Biochemist: The target is a fungal peptidyl-prolyl cis-trans isomerase: MDLPENWVIRHSRTYNKDYYFNTVTKESRWDAPIPPNDVERVRASHLLVKSKDSRRPSSWREEHITRTKEEALEILKEYQHKIESGQETLSALATHFSDCSSAKRGGDLGYFERGQMQKPFEDATFALQVGELSKPVWTDSGVHLILRTA

The starting nanobody, numbered sequentially along its chain, is: QVQLVESGGGLVQAGGSLRLSCAASGLTASNAIVAWFRRAPGKEREFVAAIRTLDDSTYYADSVKGRFTISRDHAKNTVSLQMNSLRPEDTAVYYCAATGNIIDFDPGDDGDYSYWGQGTRVTVSA

Predicted starting complex, target first:
């Protein structure tokens, strides 16, 4: 496996053992450094429907969101049905109807690692296989459909 | 153990320029938001600019658009704010912040940012 940038293998004569050395920071390690690129990452797109109880009940679509959580879930389930039946794609629906600013990218959030998302979103996404659509997922932002794309 | 350290603040005359830097250590995520907020005396903290590290997408408050530029130096793992055409109303303590939440993020909501620097003072004299 290739080492991360600025890391090289050196040999310790005292211990008769190879070790890893960062030529910039001068750090030494007995175990291989984990490069940022090797951290487990997923890529996902999502569609968010907010409610009046969302932590931020506004979006690019609607300055003051008044729908209830129950109404938001019903709306999201209609989108879920359209996607699962092949009538629409998540990207197309998110572009027009997602309450998240990622709508302008078809709901694409890019790559992310654990620790970067609200926990329910993270757990749901990391449990998906590539190409799989989640069931509805609640966060403080509202209710989501999540499609793992990588 | 993300640590954000701002630098570059100081005193400048109106119409002048300053460049702020935020050194981010321990921020290893490939898809993060790094932002600048500011707090003027007697006012609430307000959003200035943000950059997404994954694709360098940028966001600006209307009050600074066209005058300020946020950018990232991937080699130094720093985020900079170039401030041109400074006005007295730009006087504030400027804070670097980084996200712990990228879903439904609002660059103006300081609650979307988990990590904060101590701030650097910018004073713009008339």
């Amino acid at each position: 496996m290739d080492l991360p940038e600025n890391w090289v293998i050196r040999h310790s004569r005292t211990y008769n053992k190879d070790y890893y050395f960062n030529t910039v920071t001068k750090e030494s390690r007995w175990d291989a450094p984990i490069p940022p690129n090797d951290v487990e990452r997923v890529r996902a797109s999502h569609l968010l429907v907010k409610s009046k109880d969302s932590r931020r009940p506004s979006s690019w679509r609607e300055e003051h969101i008044t729908r209830t959580k129950e109404e938001a879930l019903e709306i999201l389930k209609e989108y879920q049905h359209k996607i699962e039946s092949g009538q629409e794609t998540l990207s197309a629906l998110a572009t027009h109807f997602s309450d998240c600013s990622s709508a302008k990218r078809g709901g694409d959030l890019g790559y992310f690692e654990r620790g970067q998302m609200q926990k329910p979103f993270e757990d749901a996404t990391f449990a998906l296989q590539v190409g799989e659509l989640s069931k509805p997922v609640w966060t403080d932002s509202g209710v989501h459909l999540i499609l793992r794309t990588a | 153990q993300v640590q954000l350290v701002e630098s570059g603040g100081g005193l400048v005359q109106a119409g002048g320029s300053l460049r702020l830097s935020c050194a981010a250590s321990g921020l290893t995520a490939s898809n993060a938001i790094v932002a600048w907020f500011r707090r003027a005396p007697g006012k609430e903290r307000e959003f200035v600019a943000a950059i997404r590290t994954l694709d360098d997408s940028t966001y600006y408050a209307d009050s600074v658009k066209g005058r300020f530029t946020i950018s990232r130096d991937h080699a130094k793992n720093t985020v900079s704010l170039q401030m041109n055409s400074l006005r007295p109303e730009d006087t504030a303590v400027y804070y670097c912040a980084a996200t712990g939440n990228i879903i439904d993020f609002d660059p103006g909501d300081d609650g979307d940012y988990s990590y904060w620097g101590q701030g650097t003072r910018v004073t713009v004299s008339a």

Structural biologist: Every structure and binding outcome here is computed rather than measured.

Biochemist: What does Tyr59Phe do in the binder's CDR2?

Structural biologist: It is predicted to leave binding about the same. Neither ring makes a steady target contact. Elsewhere, binder Arg52 and Ala75 gain contacts with target Arg105 and Tyr20, respectively, without evident benefit. Tyr59 stays.

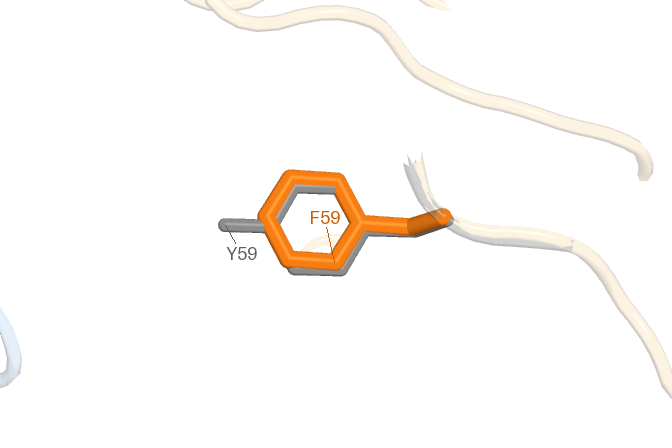
Tyr59Phe, with the old side chain gray and the new one orange; target residues, blue in other close-ups, are too distant to appear. Here and below, any dashes link polar atoms that lie close in one sampled model; the text counts only contacts that most of the models share.

Biochemist: And Ser30Lys, in CDR1?

Structural biologist: That is predicted to impair binding, so it is dropped. Ser30 has no consistent partner, and the lysine design cannot be placed reliably on the target. Repulsion from nearby target Arg41 is one possible reason.

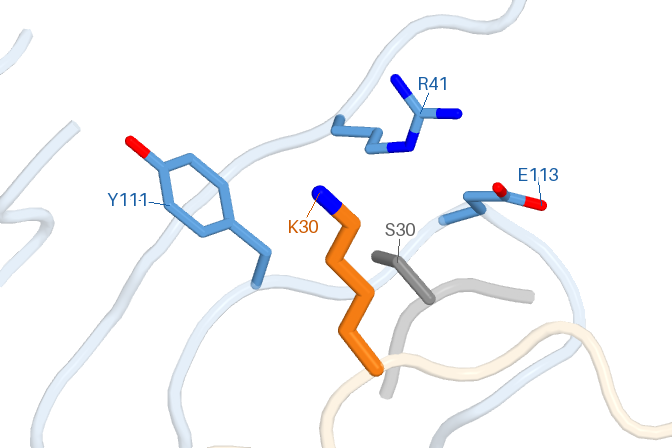
Ser30Lys, with target Arg41, Tyr111 and Glu113.

Biochemist: What about Ile102Leu in CDR3?

Structural biologist: Predicted binding hardly changes. Both side chains rest against target Met117, which seems to accept either hydrophobic shape. Ile102 is retained.

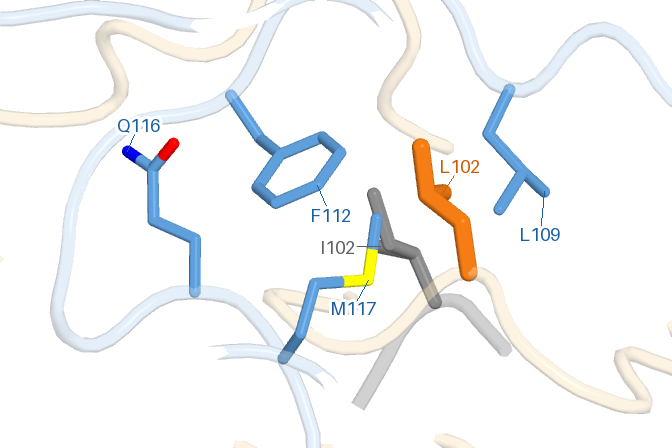
Ile102Leu, with target Leu109, Phe112, Gln116 and Met117.

Biochemist: How does Asp112Glu in CDR3 fare?

Structural biologist: It is predicted to impair binding. Binder Asp112 forms salt bridges with target Arg55 and Arg56, whereas glutamate reaches only Arg55. The binder shifts, and its Asp104 loses a backbone hydrogen bond to target Arg56. The charge is unchanged, so the extra length probably fits poorly. Asp112 stays.

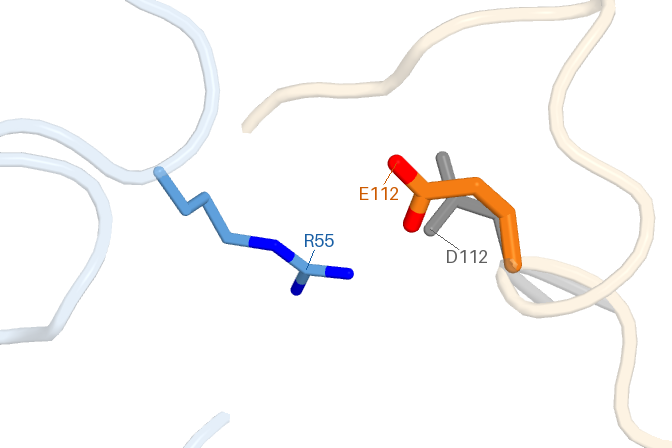
Asp112Glu, with target Arg55.

Biochemist: What happens with Ala29Ser in CDR1?

Structural biologist: The prediction is essentially unchanged. Alanine grazes target Gln116, and serine only brushes that residue and Tyr111. The starting sequence remains the best design so far.

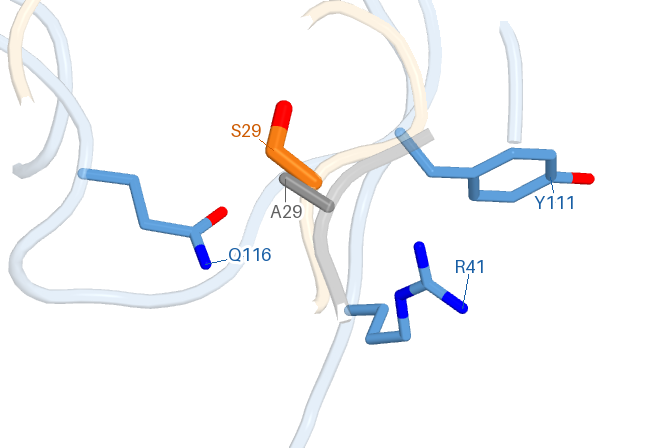
Ala29Ser, with target Arg41, Tyr111 and Gln116.

Biochemist: And Ser30Asp?

Structural biologist: This mutation is predicted to improve binding. Where serine had no steady partner, aspartate forms a salt bridge with target Arg41, lies against Gly110 and Tyr111, and hydrogen-bonds to the Tyr111 backbone through both its side chain and its own backbone. A small acid appears to suit this spot.

The pose also adjusts: binder Thr28 gains a backbone hydrogen bond to target Arg41, binder Arg52 a hydrogen bond to target Ser101, and binder Asp55 a salt bridge with target Arg105. Asp30 is carried forward.

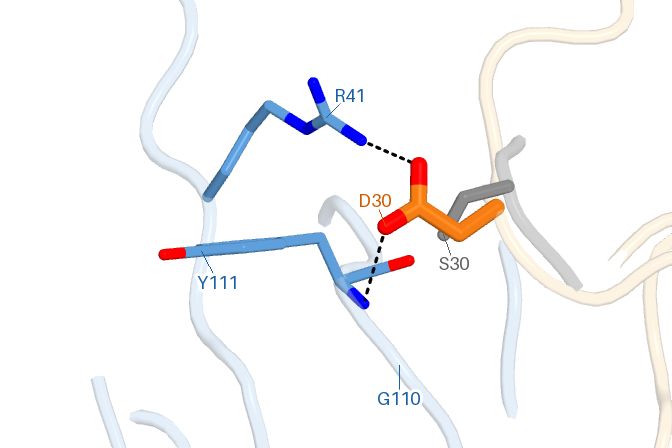
Ser30Asp, with target Arg41, Gly110 and Tyr111.

Biochemist: From that design, what does Asp30Tyr do?

Structural biologist: Tyrosine is predicted to impair binding. Its ring leans on target Pro35 and Arg41, but the salt bridge and the bonds to target Tyr111 disappear. The binder moves, losing the new bonds from its Thr28, Arg52 and Asp55. Ring packing apparently cannot replace that polar network, so Asp30 stays.

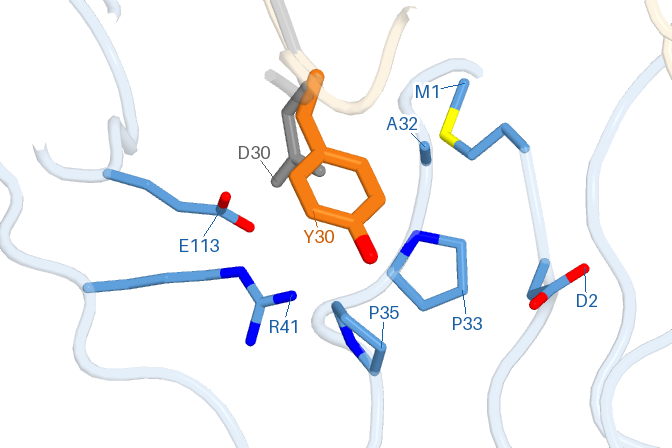
Asp30Tyr, with target residues including Pro35, Arg41 and Glu113.

Biochemist: What about Asp30Met together with Asp55Lys in CDR2?

Structural biologist: The pair is predicted to impair binding severely and is discarded. Met30 merely skims target Tyr111, without the salt bridge to Arg41, while Lys55 puts a positive charge beside target Arg105, where aspartate formed a salt bridge. The pose shifts, and binder Thr28, Arg52 and Leu54 lose contacts. Both mutations plausibly hurt, but their shares cannot be separated.

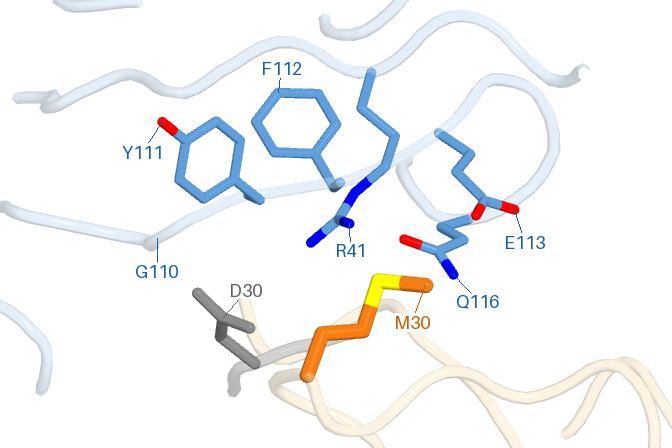
Asp30Met, with target residues including Arg41, Gly110 and Tyr111.

Biochemist: And Ile102Val?

Structural biologist: Binding is expected to stay much the same. In the best design so far, Ile102 only grazes target Leu109 and Met117, so little seems lost when the shorter valine makes no steady contact. The mutation is not kept.

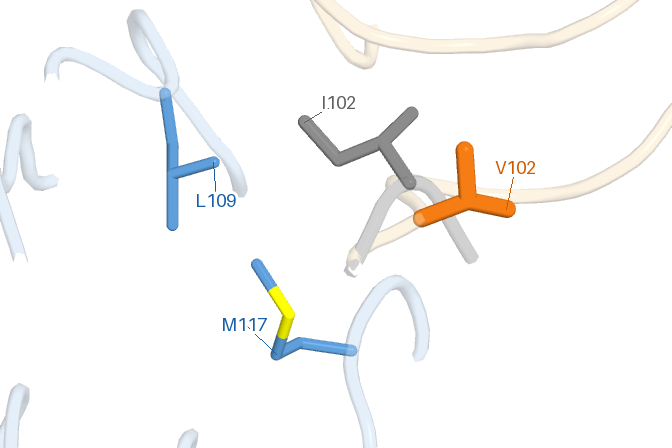
Ile102Val, with target Leu109 and Met117.

Biochemist: How about Thr28Tyr in CDR1 with Asp104Trp in CDR3?

Structural biologist: Together they are predicted to impair binding greatly. Binder Thr28 hydrogen-bonds to target Arg41, Glu113 and Gln116. Binder Asp104 makes a salt bridge with target Lys50, backbone hydrogen bonds to Arg55 and Arg56, and a hydrogen bond to Ser141. With both replaced, no dependable pose emerges. Bulky rings may disrupt either polar site, and neither is kept.

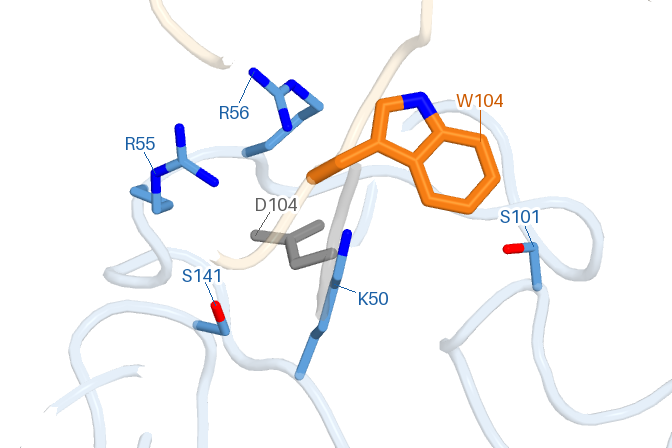
Asp104Trp laid onto the earlier pose, with target Lys50, Arg55, Arg56 and Ser141.

Biochemist: What do Leu27Ser and Asn31Trp do in CDR1?

Structural biologist: This combination is predicted to impair binding sharply and is set aside. Position 27 has no steady target contact either way, and Trp31 loses the light touch of Asn31 on target Arg105 and Leu109. The binder shifts, and its Thr28 lets go of target Arg41, Glu113 and Gln116. Either mutation might act indirectly by reshaping the loop.

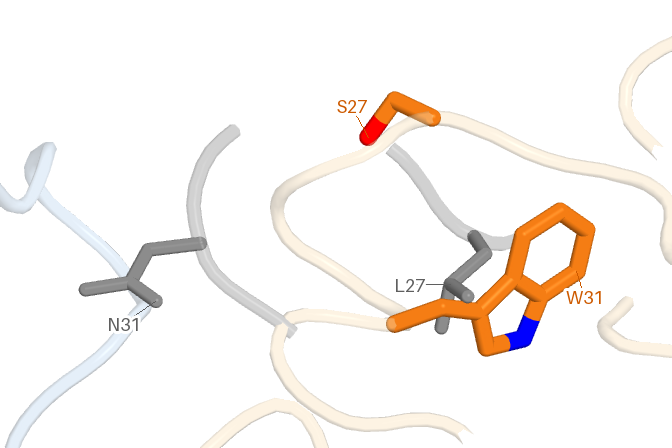
Leu27Ser and Asn31Trp, with no target residue close enough to draw.

Biochemist: And Ile103Gln in CDR3?

Structural biologist: Glutamine is predicted to impair binding severely. Binder Ile103 nestles against target His46, Leu109, Met117 and Phe121, while the mutant has no reliable placement. This largely hydrophobic pocket probably cannot compensate a polar amide for leaving water. Ile103 stays.

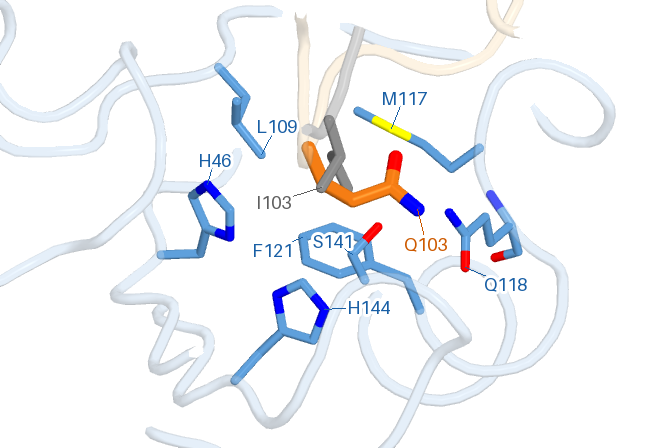
Ile103Gln, with target residues including His46, Leu109, Met117 and Phe121.

Biochemist: What does Leu54Phe do in CDR2?

Structural biologist: It is predicted to impair binding and is dropped. Leucine rests on target Arg105, and phenylalanine reaches Asp108 and Gly110 as well. However, the pose changes and binder Thr28 loses its hydrogen bond to target Glu113. The broader local contact may come at the expense of fit elsewhere.

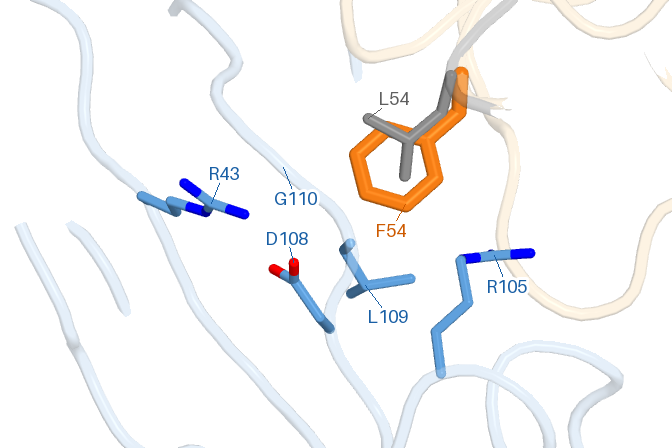
Leu54Phe, with target residues including Arg105, Asp108 and Gly110.

Biochemist: And Asp104Tyr?

Structural biologist: That is predicted to impair binding greatly. Aspartate engages target Lys50, Arg55, Arg56 and Ser141, but tyrosine leaves the pose uncertain. As a single mutation, it suggests that this basic site favors a compact acid, though lost charge and added bulk cannot be told apart. Asp104 remains.

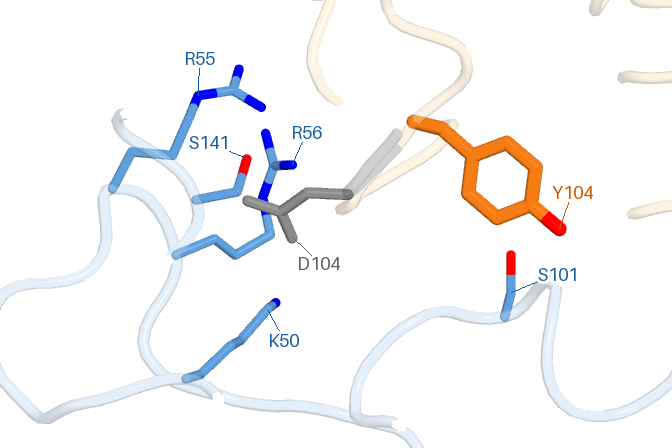
Asp104Tyr laid onto the earlier pose, with target Lys50, Arg55, Arg56 and Ser141.

Biochemist: How does Asp55Arg fare?

Structural biologist: Reversing this charge is predicted to impair binding sharply. The salt bridge with target Arg105 goes, and arginine finds no steady partner. Binder Asp30 also loses a hydrogen bond to target Tyr111, as does binder Ser57 to target Lys104. This basic helix likely repels a positive residue, consistent with the Lys55 design. Asp55 stays.

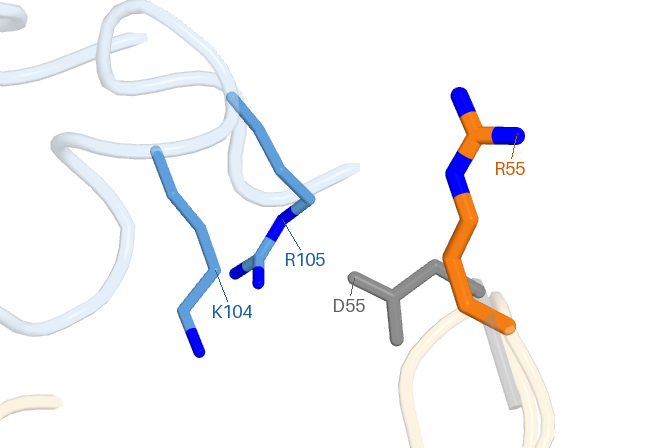
Asp55Arg, with target Lys104 and Arg105.

Biochemist: What about Ser57Gln in CDR2?

Structural biologist: No real change in binding is predicted. Either residue hydrogen-bonds to target Lys104, whose flexible side chain may accommodate both lengths. Ser57 is retained.

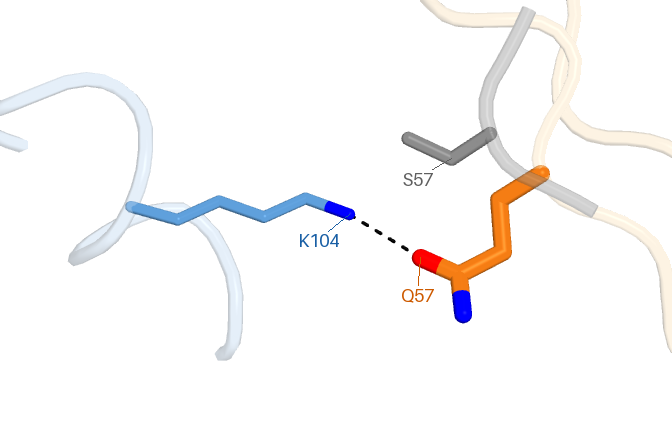
Ser57Gln, with target Lys104.

Biochemist: And Gly100Gln in CDR3?

Structural biologist: Here glutamine is predicted to improve binding. Glycine scarcely reaches target Gln116 and Met117, whereas the new side chain lies against Gln116 and hydrogen-bonds to it. As the pose adjusts, binder Asn101 gains a backbone-to-backbone hydrogen bond with the same residue. These gains seem to outweigh the bonds lost from binder Arg52 to target Ser101 and from binder Ser57 to target Lys104. Gln100 joins Asp30 in the best design so far.

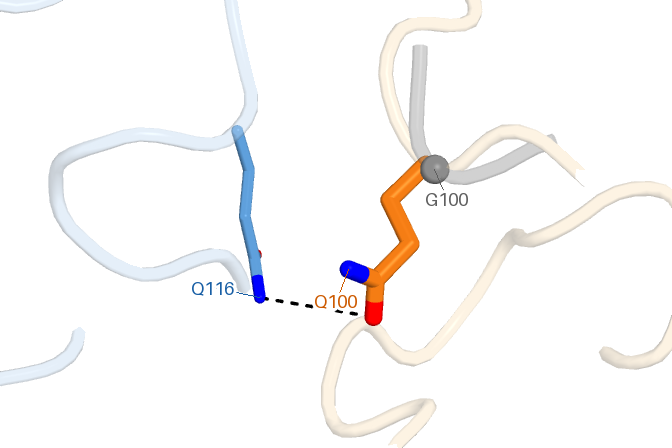
Gly100Gln, with target Gln116.

Biochemist: What happens with Arg52Glu in CDR2 plus Ile102Val?

Structural biologist: The pair is predicted to improve binding, and both are kept. Binder Arg52 sat near the like charges of target Lys104 and Arg105, and glutamate forms salt bridges with them instead. Val102 keeps contact with target Met117 but not Leu109. Binder Ala29 now meets target Phe112, binder Ser57 regains its bond to target Lys104, and binder Ile103 trades target Met117 for Gln118. Since Ile102Val alone was neutral in an earlier design, the charge reversal probably supplies the gain.

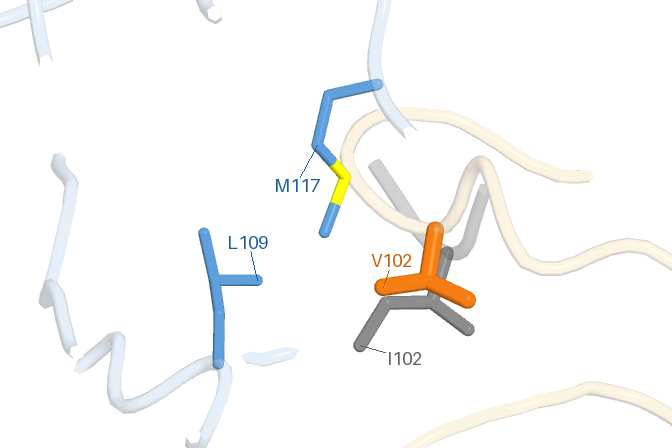
Ile102Val, with target Leu109 and Met117.

Biochemist: Which design is best overall?

Structural biologist: The one combining Ser30Asp, Arg52Glu, Gly100Gln and Ile102Val. Together these are predicted to improve binding greatly over the start, with a confidently modelled interface. Its sequence is: QVQLVESGGGLVQAGGSLRLSCAASGLTADNAIVAWFRRAPGKEREFVAAIETLDDSTYYADSVKGRFTISRDHAKNTVSLQMNSLRPEDTAVYYCAATQNVIDFDPGDDGDYSYWGQGTRVTVSA

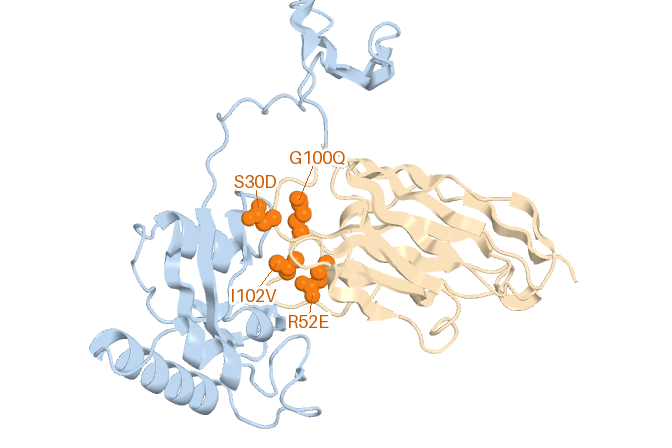
The whole final complex, with the target pale blue, the binder pale orange and side chains that differ from the start as orange spheres.

Biochemist: So what does this target want from a binder?

Structural biologist: The predictions favor acids facing its basic patches. Binder Asp30 pairs with target Arg41, and binder Glu52 and Asp55 with target Lys104 and Arg105. In CDR3, Asp104, Asp109 and Asp112 face the target patch formed by Lys50, Arg55 and Arg56.

They also favor hydrophobic Ile103 in the target pocket around His46, Leu109 and Phe121, and hydrogen-bonding binder residues, Thr28 and Gln100, beside target Gln116. Binder positions 29, 57, 59 and 102 tolerate the modest substitutions tried.

On the binder, the predictions disfavor positive charge at 30, 52 or 55, a polar residue at 103, a longer acid at 112, and aromatic bulk at 30, 54 or 104.